# Design review: a minibinder against 1,4-dihydroxy-2-naphthoyl-CoA hydrolase

The starting design is a 63-residue minibinder that lies along a strand of its target, 1,4-dihydroxy-2-naphthoyl-CoA hydrolase from Pseudomonadota. All structures and binding outcomes here are computed, and none is measured.

Target sequence: MTQKAYETPIDIRYRDTDSMGHVSSPIYYDYMQSAYLEYMHDLLKLPKSEKLPHIMVKTSCDYVSQALYGDHLVVLSRVTKFGGKSFEMQHEMRLGDADGRVVANAASTHVMFDYEKQATYPVPDEFKTAVAALQEPVAMHEPA

Starting design: MPRRFRVEIEMLAPNGDEYIVTFTGNEELSVEEVIRFVRRNFPGYDYEYEKYDDRYVVYVKRR

Modelled complex:
Amino acid sequence: MTQKAYETPIDIRYRDTDSMGHVSSPIYYDYMQSAYLEYMHDLLKLPKSEKLPHIMVKTSCDYVSQALYGDHLVVLSRVTKFGGKSFEMQHEMRLGDADGRVVANAASTHVMFDYEKQATYPVPDEFKTAVAALQEPVAMHEPA
Amino acid sequence: MPRRFRVEIEMLAPNGDEYIVTFTGNEELSVEEVIRFVRRNFPGYDYEYEKYDDRYVVYVKRR
């Protein structure tokens, strides 16, 4: 079984779409960023008014298929790799639910950042532990 | 008919003053599409681009 993904539902707004009725490509970056924020505020138990102690330094997004106004998207996010001061995430954007058609696949790289000191810092062990717990697969539900 | 493309954004300076944005796809992207993306995501930045056979590379710098 793969690691559990953090799910972020996205309601596509009319203003997200272009004149052809499709979600504009820049808006998918906003969806990825929303999913990252929801995941991390939940993981770190920080109110949304607080700035996350990370800087997003790299992203990629593969635009695979179209989504329209009125569609429902879900973003499935996982932390996939830890560096010394950084971590990487994958974000699958699917139509309807976790088994839906892939609309976009994105990745992001984040560096730990202390805004008061204006400095990077190593990924804390407690952060790695929290990620592992949140992403723990449900394989134990099959005790056979 | 299905267009597929990839956008990569990399921060080149630690304070967010400078980025490189790379566009690749299975069909040639128009310069208008590339510039629209950059203007939407980097308001208040200057940019220069280079077009290659298989991609655009946009250098984005805060004023």
């Amino acid at each position: 079984m793969t690691q559990k993904a953090y799910e972020t539902p996205i309601d596509i707004r009319y203003r997200d779409t272009d004149s052809m009725g499709h979600v504009s490509s820049p808006i998918y970056y906003d969806y990825m960023q929303s999913a990252y924020l929801e995941y991390m505020h939940d993981l770190l138990k920080l109110p949304k008014s607080e700035k996350l102690p990370h800087i997003m330094v790299k992203t990629s997004c593969d635009y695979v298929s179209q989504a329209l106004y009125g569609d429902h998207l879900v973003v499935l996010s996982r932390v996939t790799k830890f560096g010394g001061k950084s971590f990487e995430m994958q974000h699958e954007m699917r139509l309807g639910d976790a088994d839906g058609r892939v609309v976009a696949n994105a990745a992001s790289t984040h560096v730990m950042f202390d805004y008061e000191k204006q400095a990077t810092y190593p990924v804390p062990d407690e952060f790695k532990t929290a990620v592992a717990a949140l992403q723990e697969p449900v394989a134990m539900h099959e005790p056979a | 008919m299905p267009r597929r493309f990839r956008v990569e954004i990399e921060m080149l300076a630690p304070n967010g003053d400078e980025y490189i944005v790379t566009f690749t796809g299975n069909e040639e992207l128009s310069v208008e599409e590339v510039i629209r993306f950059v203007r939407r995501n980097f308001p208040g930045y200057d940019y220069e681009y280079e077009k290659y056979d298989d991609r655009y590379v946009v250098y984005v710098k805060r004023r």

The binder's first strand extends the target's sheet: F5, V7, I9 and M11 make backbone hydrogen bonds with target Y63, C61, T59 and V57, respectively. Along the same strand, binder R6 forms a salt bridge with target D62. The binder's first helix meets a helical patch nearby, where F37 rests on target S25 and P26, and R40 pairs with target D30.

Each mutant is made from the best design so far, called the parent, and compared with it. All substitutions are in the binder.

## E10->K

Binder E10, in the first strand, only grazes target V57 and K58. The predicted effect of E10->K on binding is strongly detrimental, and the parent is kept. The mutant cannot be placed reliably on the target. Putting a positive charge beside target K58 may turn a weak attraction into repulsion.

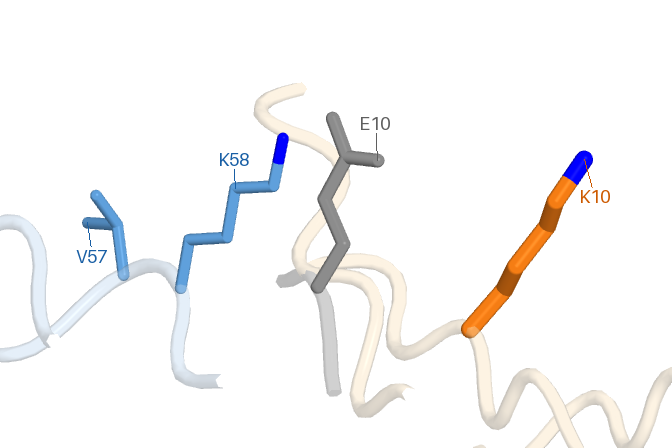
E10->K is overlaid on the parent's pose, with the old side chain in gray, the new one in orange, and target V57 and K58 in blue. Only one of the repeated predictions is pictured each time, with dashes for its possible hydrogen bonds; the text counts only contacts that most of the models share.

## R4->K

Binder R4 lies against target V64 at the start of the first strand. With R4->K in place, the binder is predicted to bind about as before, so R4 stays. Lysine keeps the V64 contact, which suggests that either long side chain can supply it.

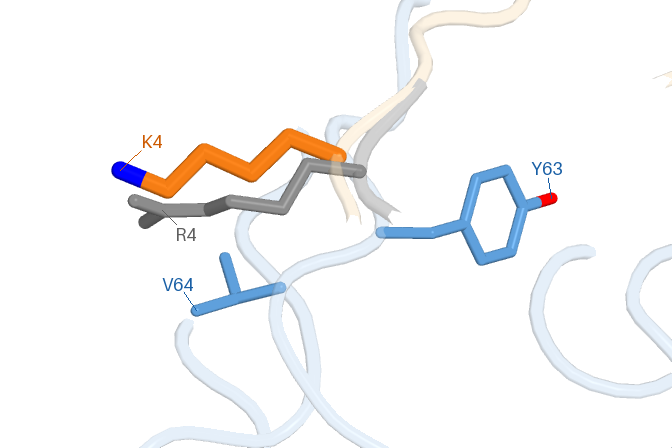
R4->K is shown beside target Y63 and V64.

## R40->H

Binder R40, in the first helix, touches target P26 and forms a salt bridge with target D30. R40->H yields a binder expected to grip the target more firmly than the parent does, and it is carried forward. Histidine keeps the P26 contact, packs against D30 and hydrogen-bonds to it. A compact ring may meet this acid at a lower cost in flexibility than arginine does.

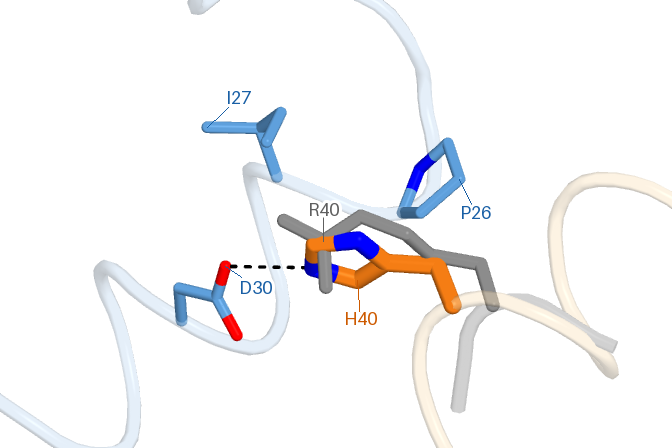
R40->H is shown with target P26, I27 and D30.

## R36->K

The binder is altered by R36->K, at a helix position that only brushes target P26. Its predicted grip stays much as it was, and the parent is retained. Lysine makes a hydrogen bond to target S24, but a bond at the rim of the interface probably gains little over one to water.

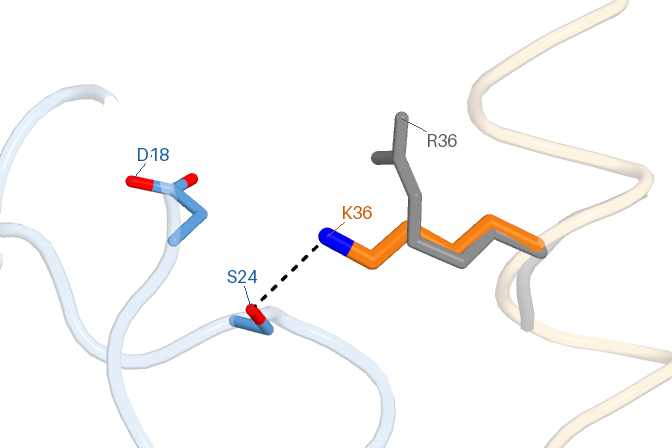
R36->K is shown with target D18 and S24.

## F5->P, R6->I, I9->V and N41->D

This mutant combines F5->P, R6->I and I9->V in the first strand with N41->D in the helix. In the parent, F5 contacts target S25 and Y63, R6 engages target S60 and D62, and both I9 and N41 lean on target Y29. The computed effect on binding is severely unfavorable, and none of the substitutions is kept.

No dependable bound arrangement emerges. Proline is a plausible cause, since it lacks the backbone NH used in strand pairing, but the four effects cannot be separated.

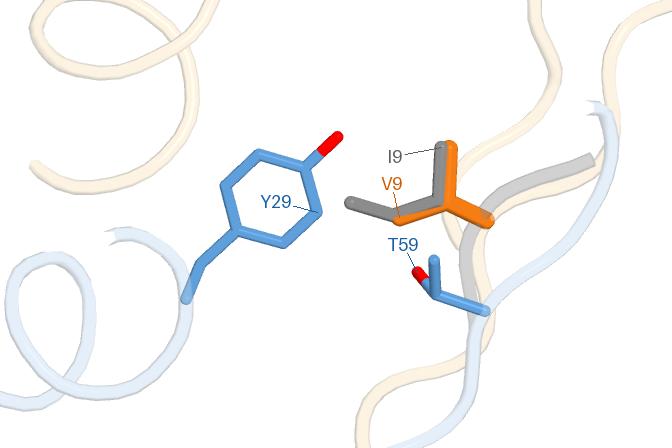
I9->V is overlaid on the parent's pose near target Y29 and T59.

## I9->Q

Binder I9 packs against target Y29 while its backbone pairs with target T59. Once I9->Q is made, the binder is predicted to bind far more loosely, so I9 stays. The mutant has no convincing position on the target. Glutamine could make the same backbone bond, so the likely problem is a polar amide where the ring of Y29 favors a hydrophobic neighbor.

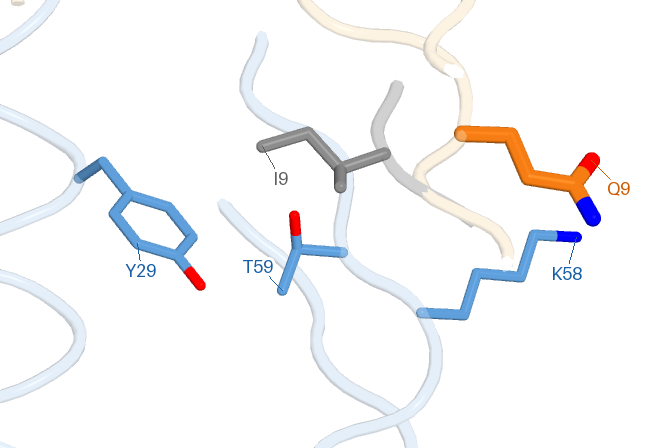
I9->Q is overlaid on the parent's pose with target Y29, K58 and T59.

## R6->W

Binder R6 hydrogen-bonds to target S60 and forms a salt bridge with target D62. R6->W yields a binder modelled to grip less firmly than the parent, and it is set aside. Its placement is too uncertain to assign contacts. Tryptophan cannot replace the charge pairing with D62, which probably contributes to the loss.

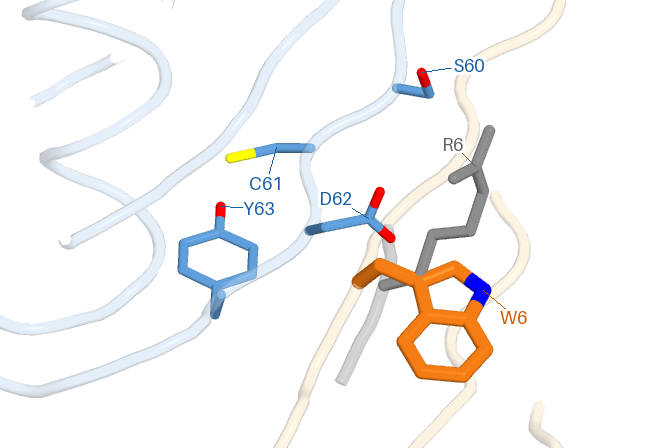
R6->W is overlaid on the parent's pose along target S60, C61, D62 and Y63.

## E10->Y

The binder is altered by E10->Y, replacing the glutamate that skims target V57 and K58. Its predicted grip is greatly loosened, and E10 is retained. No reliable complex is obtained. Because neutral tyrosine suffers as lysine does, repulsion alone cannot explain this position. The glutamate itself seems useful, perhaps through longer-range attraction to target K58.

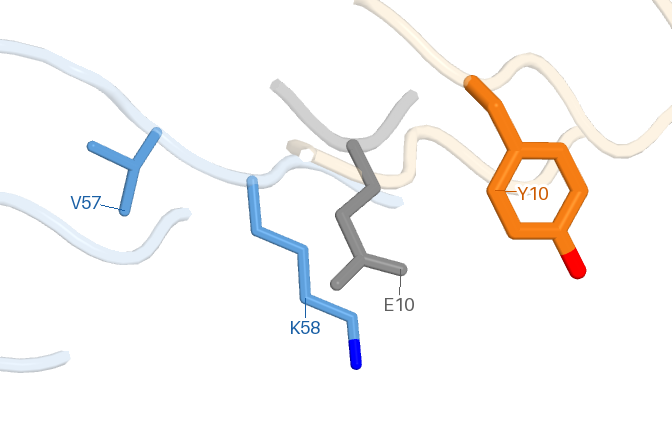
E10->Y is overlaid on the parent's pose beside target V57 and K58.

## F37->Y

Binder F37 reaches from the helix to target S25 and P26. The predicted effect of F37->Y on binding is favorable, and this mutant becomes the parent. Tyrosine keeps both contacts, and also packs against target Y63 and hydrogen-bonds to it. The ring appears to preserve the existing fit while the hydroxyl ties the binder's helix to the target's strand.

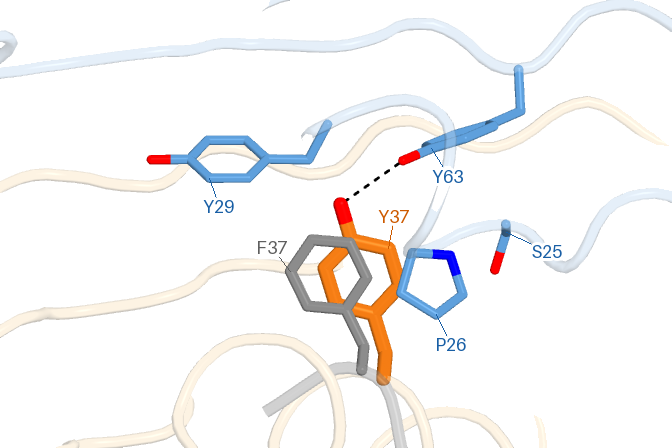
F37->Y is shown among target S25, P26, Y29 and Y63.

## N41->I

In the current parent, helix residue N41 touches target P26 and Y29 and hydrogen-bonds to the P26 backbone. Once N41->I is introduced, the binder is expected to bind more tightly, and the substitution is kept.

Isoleucine retains only the Y29 contact, and binder E8 also loses its contact with target S60. The contacts alone do not explain the gain. One possibility is that target Y29 prefers hydrophobic company here, as it seems to at binder position 9.

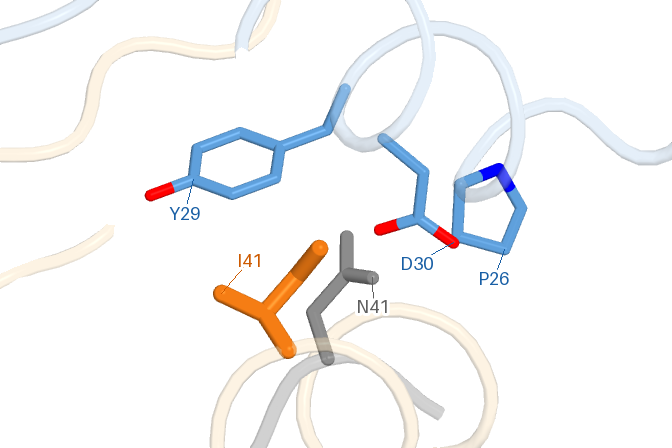
N41->I is shown with target P26, Y29 and D30.

## V31->I

Binder V31 sits in the first helix and makes no lasting contact with the target. V31->I yields a binder predicted to grip about as firmly as the parent, which is retained. Isoleucine also stays clear of the target, so its extra methyl group presumably has nothing to add.

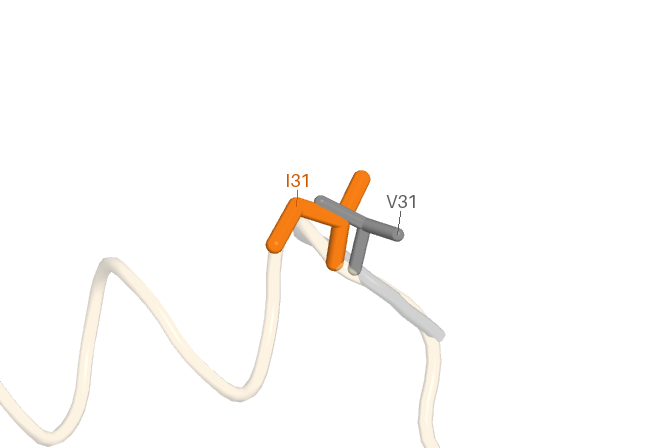
V31->I is shown with no target residue close enough to draw.

## E28->D

The binder is altered by E28->D, at a loop position with no steady target contact. Its computed grip is essentially unchanged, and E28 stays. Aspartate does not engage the target either, and keeping the charge probably makes this a minor change.

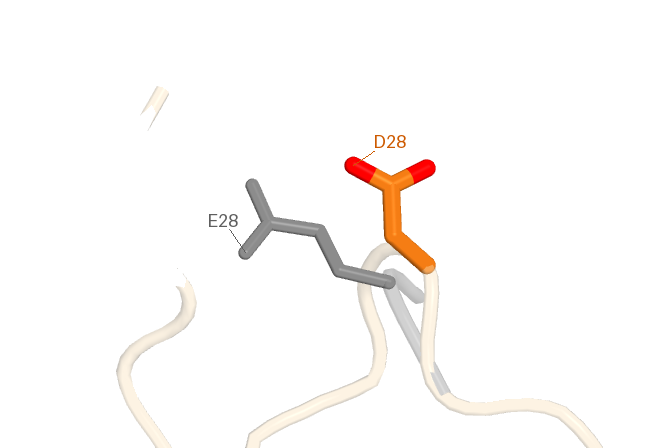
E28->D is shown with no target residue in range.

## Y37->K

Binder Y37 packs against target S25, P26 and Y63 and hydrogen-bonds to Y63. The modelled effect of Y37->K on binding is strongly detrimental, so tyrosine stays.

Lysine touches target P26 and hydrogen-bonds to S25, but leaves Y63. Packing is also lost between binder R4 and target V64, and between binder H40 and target D30. A thin, charged chain apparently cannot fill the ring's space, and the binder may shift as a result.

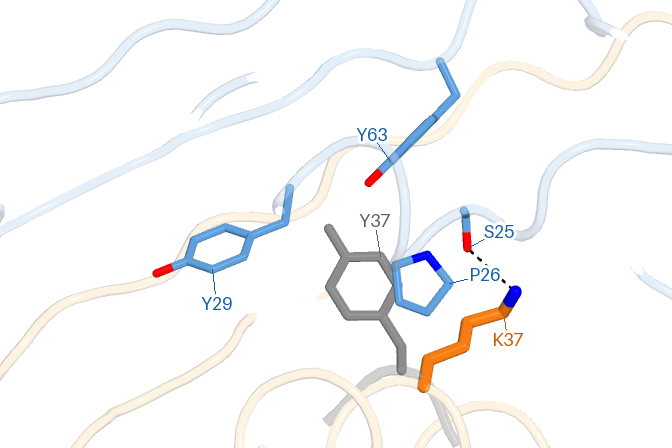
Y37->K is shown among target S25, P26, Y29 and Y63.

## A13->L, P14->L, E18->Y and N26->E

A13->L, P14->L and N26->E fall in binder loops, and E18->Y in the second strand. None of the original residues contacts the target steadily. With all four in place, the binder is predicted to bind more tightly, and the whole set is carried forward.

Of the new residues, only L14 reaches the target, at I55. Binder E8 also regains its contact with target S60. Leucine may extend the hydrophobic patch around binder M11, though this mutant cannot assign the gain to any one substitution.

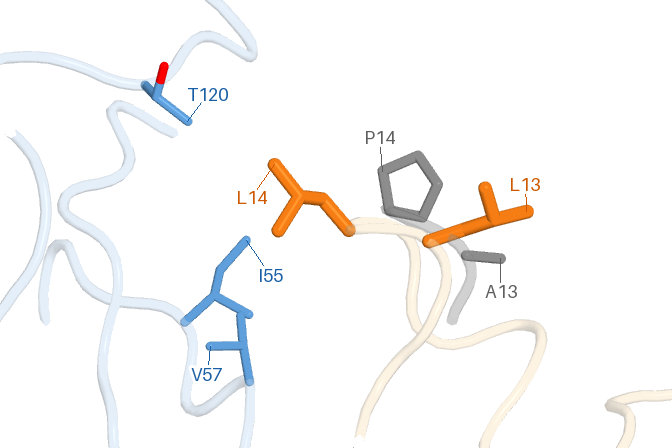
P14->L and A13->L are shown with target I55, V57 and T120.

## E8->D, E10->Y, Y37->F and H40->D

On the binder's strand, E8 rests on target S60, and E10 lightly touches target V57 and K58. On its helix, Y37 and H40 hydrogen-bond to target Y63 and D30, respectively. Combining E8->D, E10->Y, Y37->F and H40->D yields a binder expected to grip far less firmly, and the parent stands.

Binder D8 only skims target T59 and S60, while Y10 packs against target K58. Binder F37 keeps the ring contacts without the hydrogen bond. Binder D40 touches target P26, as I41 now does, but no longer engages target D30, which may repel it. The lost hydrogen bonds and the removal of E10 are all plausible contributors.

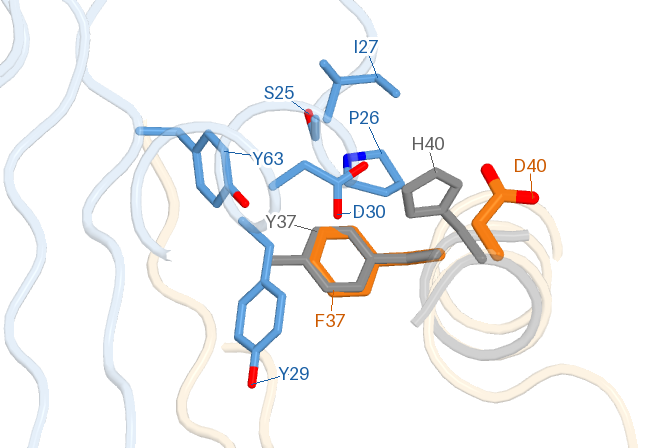
Y37->F and H40->D are shown with target S25, P26, I27, Y29, D30 and Y63.

## P2->K, R3->D, R4->M and Y37->G

In this parent, P2 grazes target V64, R3 forms a salt bridge with target D62, and R4 touches target V64 and pairs with the backbone of target Y63. Binder Y37 spans target S25, P26 and Y63. The binder is altered by P2->K, R3->D, R4->M and Y37->G. Its predicted grip is much loosened, and the set is dropped.

Binder K2 and D3 make no steady contact, M4 scarcely reaches target Y63, and G37 only brushes target P26. Losing the aromatic ring probably matters, as may the lost salt bridge, but their shares are unknown.

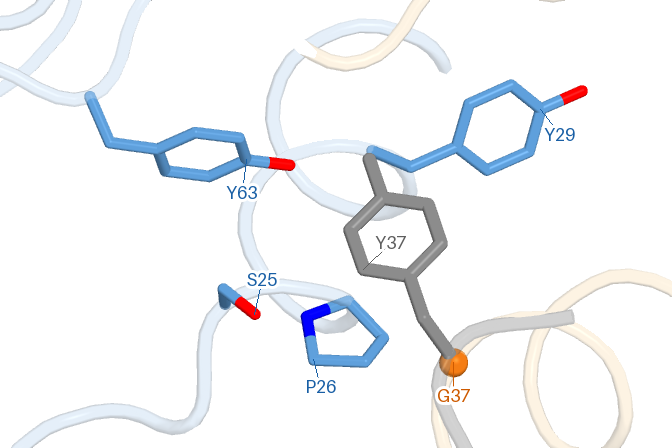
Y37->G is shown among target S25, P26, Y29 and Y63.

## R3->K, R4->N, E8->R and E10->R

Binder R3 pairs with target D62, R4 contacts target Y63 and V64, E8 rests on target S60, and E10 lies near target V57 and K58. The predicted effect of R3->K, R4->N, E8->R and E10->R together is strongly detrimental, and the parent is kept.

The mutant finds no trustworthy binding position. Reversing two negative charges near target K58 is a likely contributor, in line with the other replacements of E10, although no substitution is isolated here.

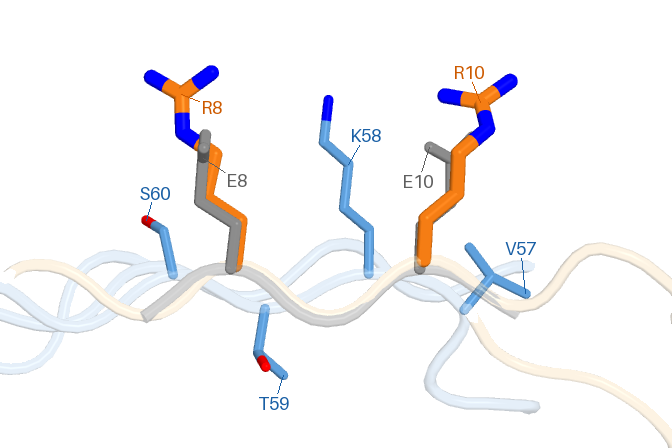
E10->R and E8->R are overlaid on the parent's pose along target V57, K58, T59 and S60.

## L14->V

Binder L14 reaches from its loop to target I55. Once L14->V is made, the binder is computed to bind more loosely, so leucine stays. Valine touches target I55, V57 and F113, while binder E8 loses its contact with target S60.

The wider set of neighbors does not explain the loss. A shorter, branched side chain may draw the loop inward and disturb the strand. The comparison favors leucine over valine, but does not test it against the original proline.

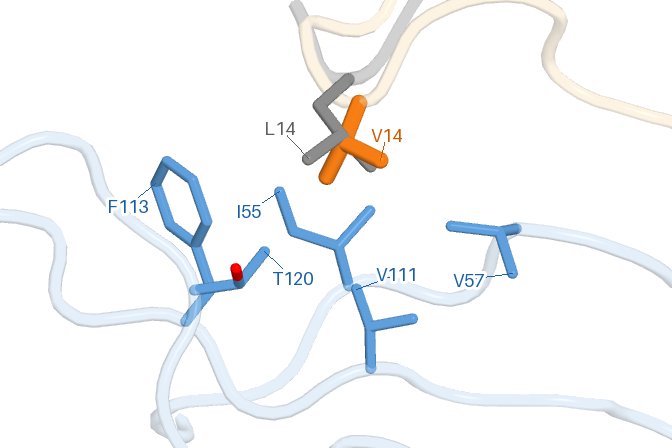
L14->V is shown with target I55, V57, V111, F113 and T120.

## The resulting design

The best design overall carries A13->L, P14->L, E18->Y, N26->E, F37->Y, R40->H and N41->I. It is predicted to bind far better than the starting design, and its interface is modelled with confidence.

Final design: MPRRFRVEIEMLLLNGDYYIVTFTGEEELSVEEVIRYVRHIFPGYDYEYEKYDDRYVVYVKRR

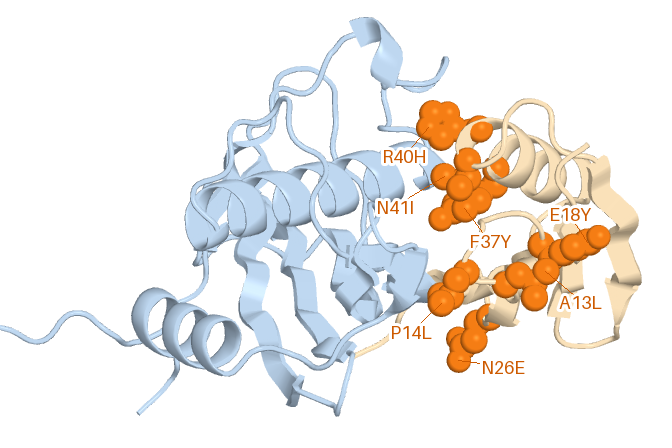
The whole final complex is shown with the target in pale blue, the binder in pale orange, and side chains that differ from the start as orange spheres.

## What this target wants from a binder

The predictions favor a regular strand paired with target V57 through Y63, with hydrophobic side chains at binder positions 5, 7, 9 and 11. Of these, only position 9 is tested alone, and V7 and M11 are never varied. The favored charges complement the target's: binder R3 and R6 lie by target D62, and binder E10 lies near target K58, where it matters despite little direct contact. Just beyond the strand, leucine is preferred to valine at position 14, beside target I55.

On the binder's helix, the predictions favor an aromatic ring at 37, preferably tyrosine, which can hydrogen-bond to target Y63. They also favor histidine at 40 against target D30, and hydrophobic isoleucine at 41 against target Y29. Conservative substitutions at binder positions 4, 28, 31 and 36 make little difference.

The predictions argue against replacing binder E10, putting a polar side chain at 9, giving up the positive charge at 6, or removing the ring at 37. Proline in the pairing strand and acids facing target D30 or D62 also look unfavorable, though that evidence comes only from mutants with several substitutions.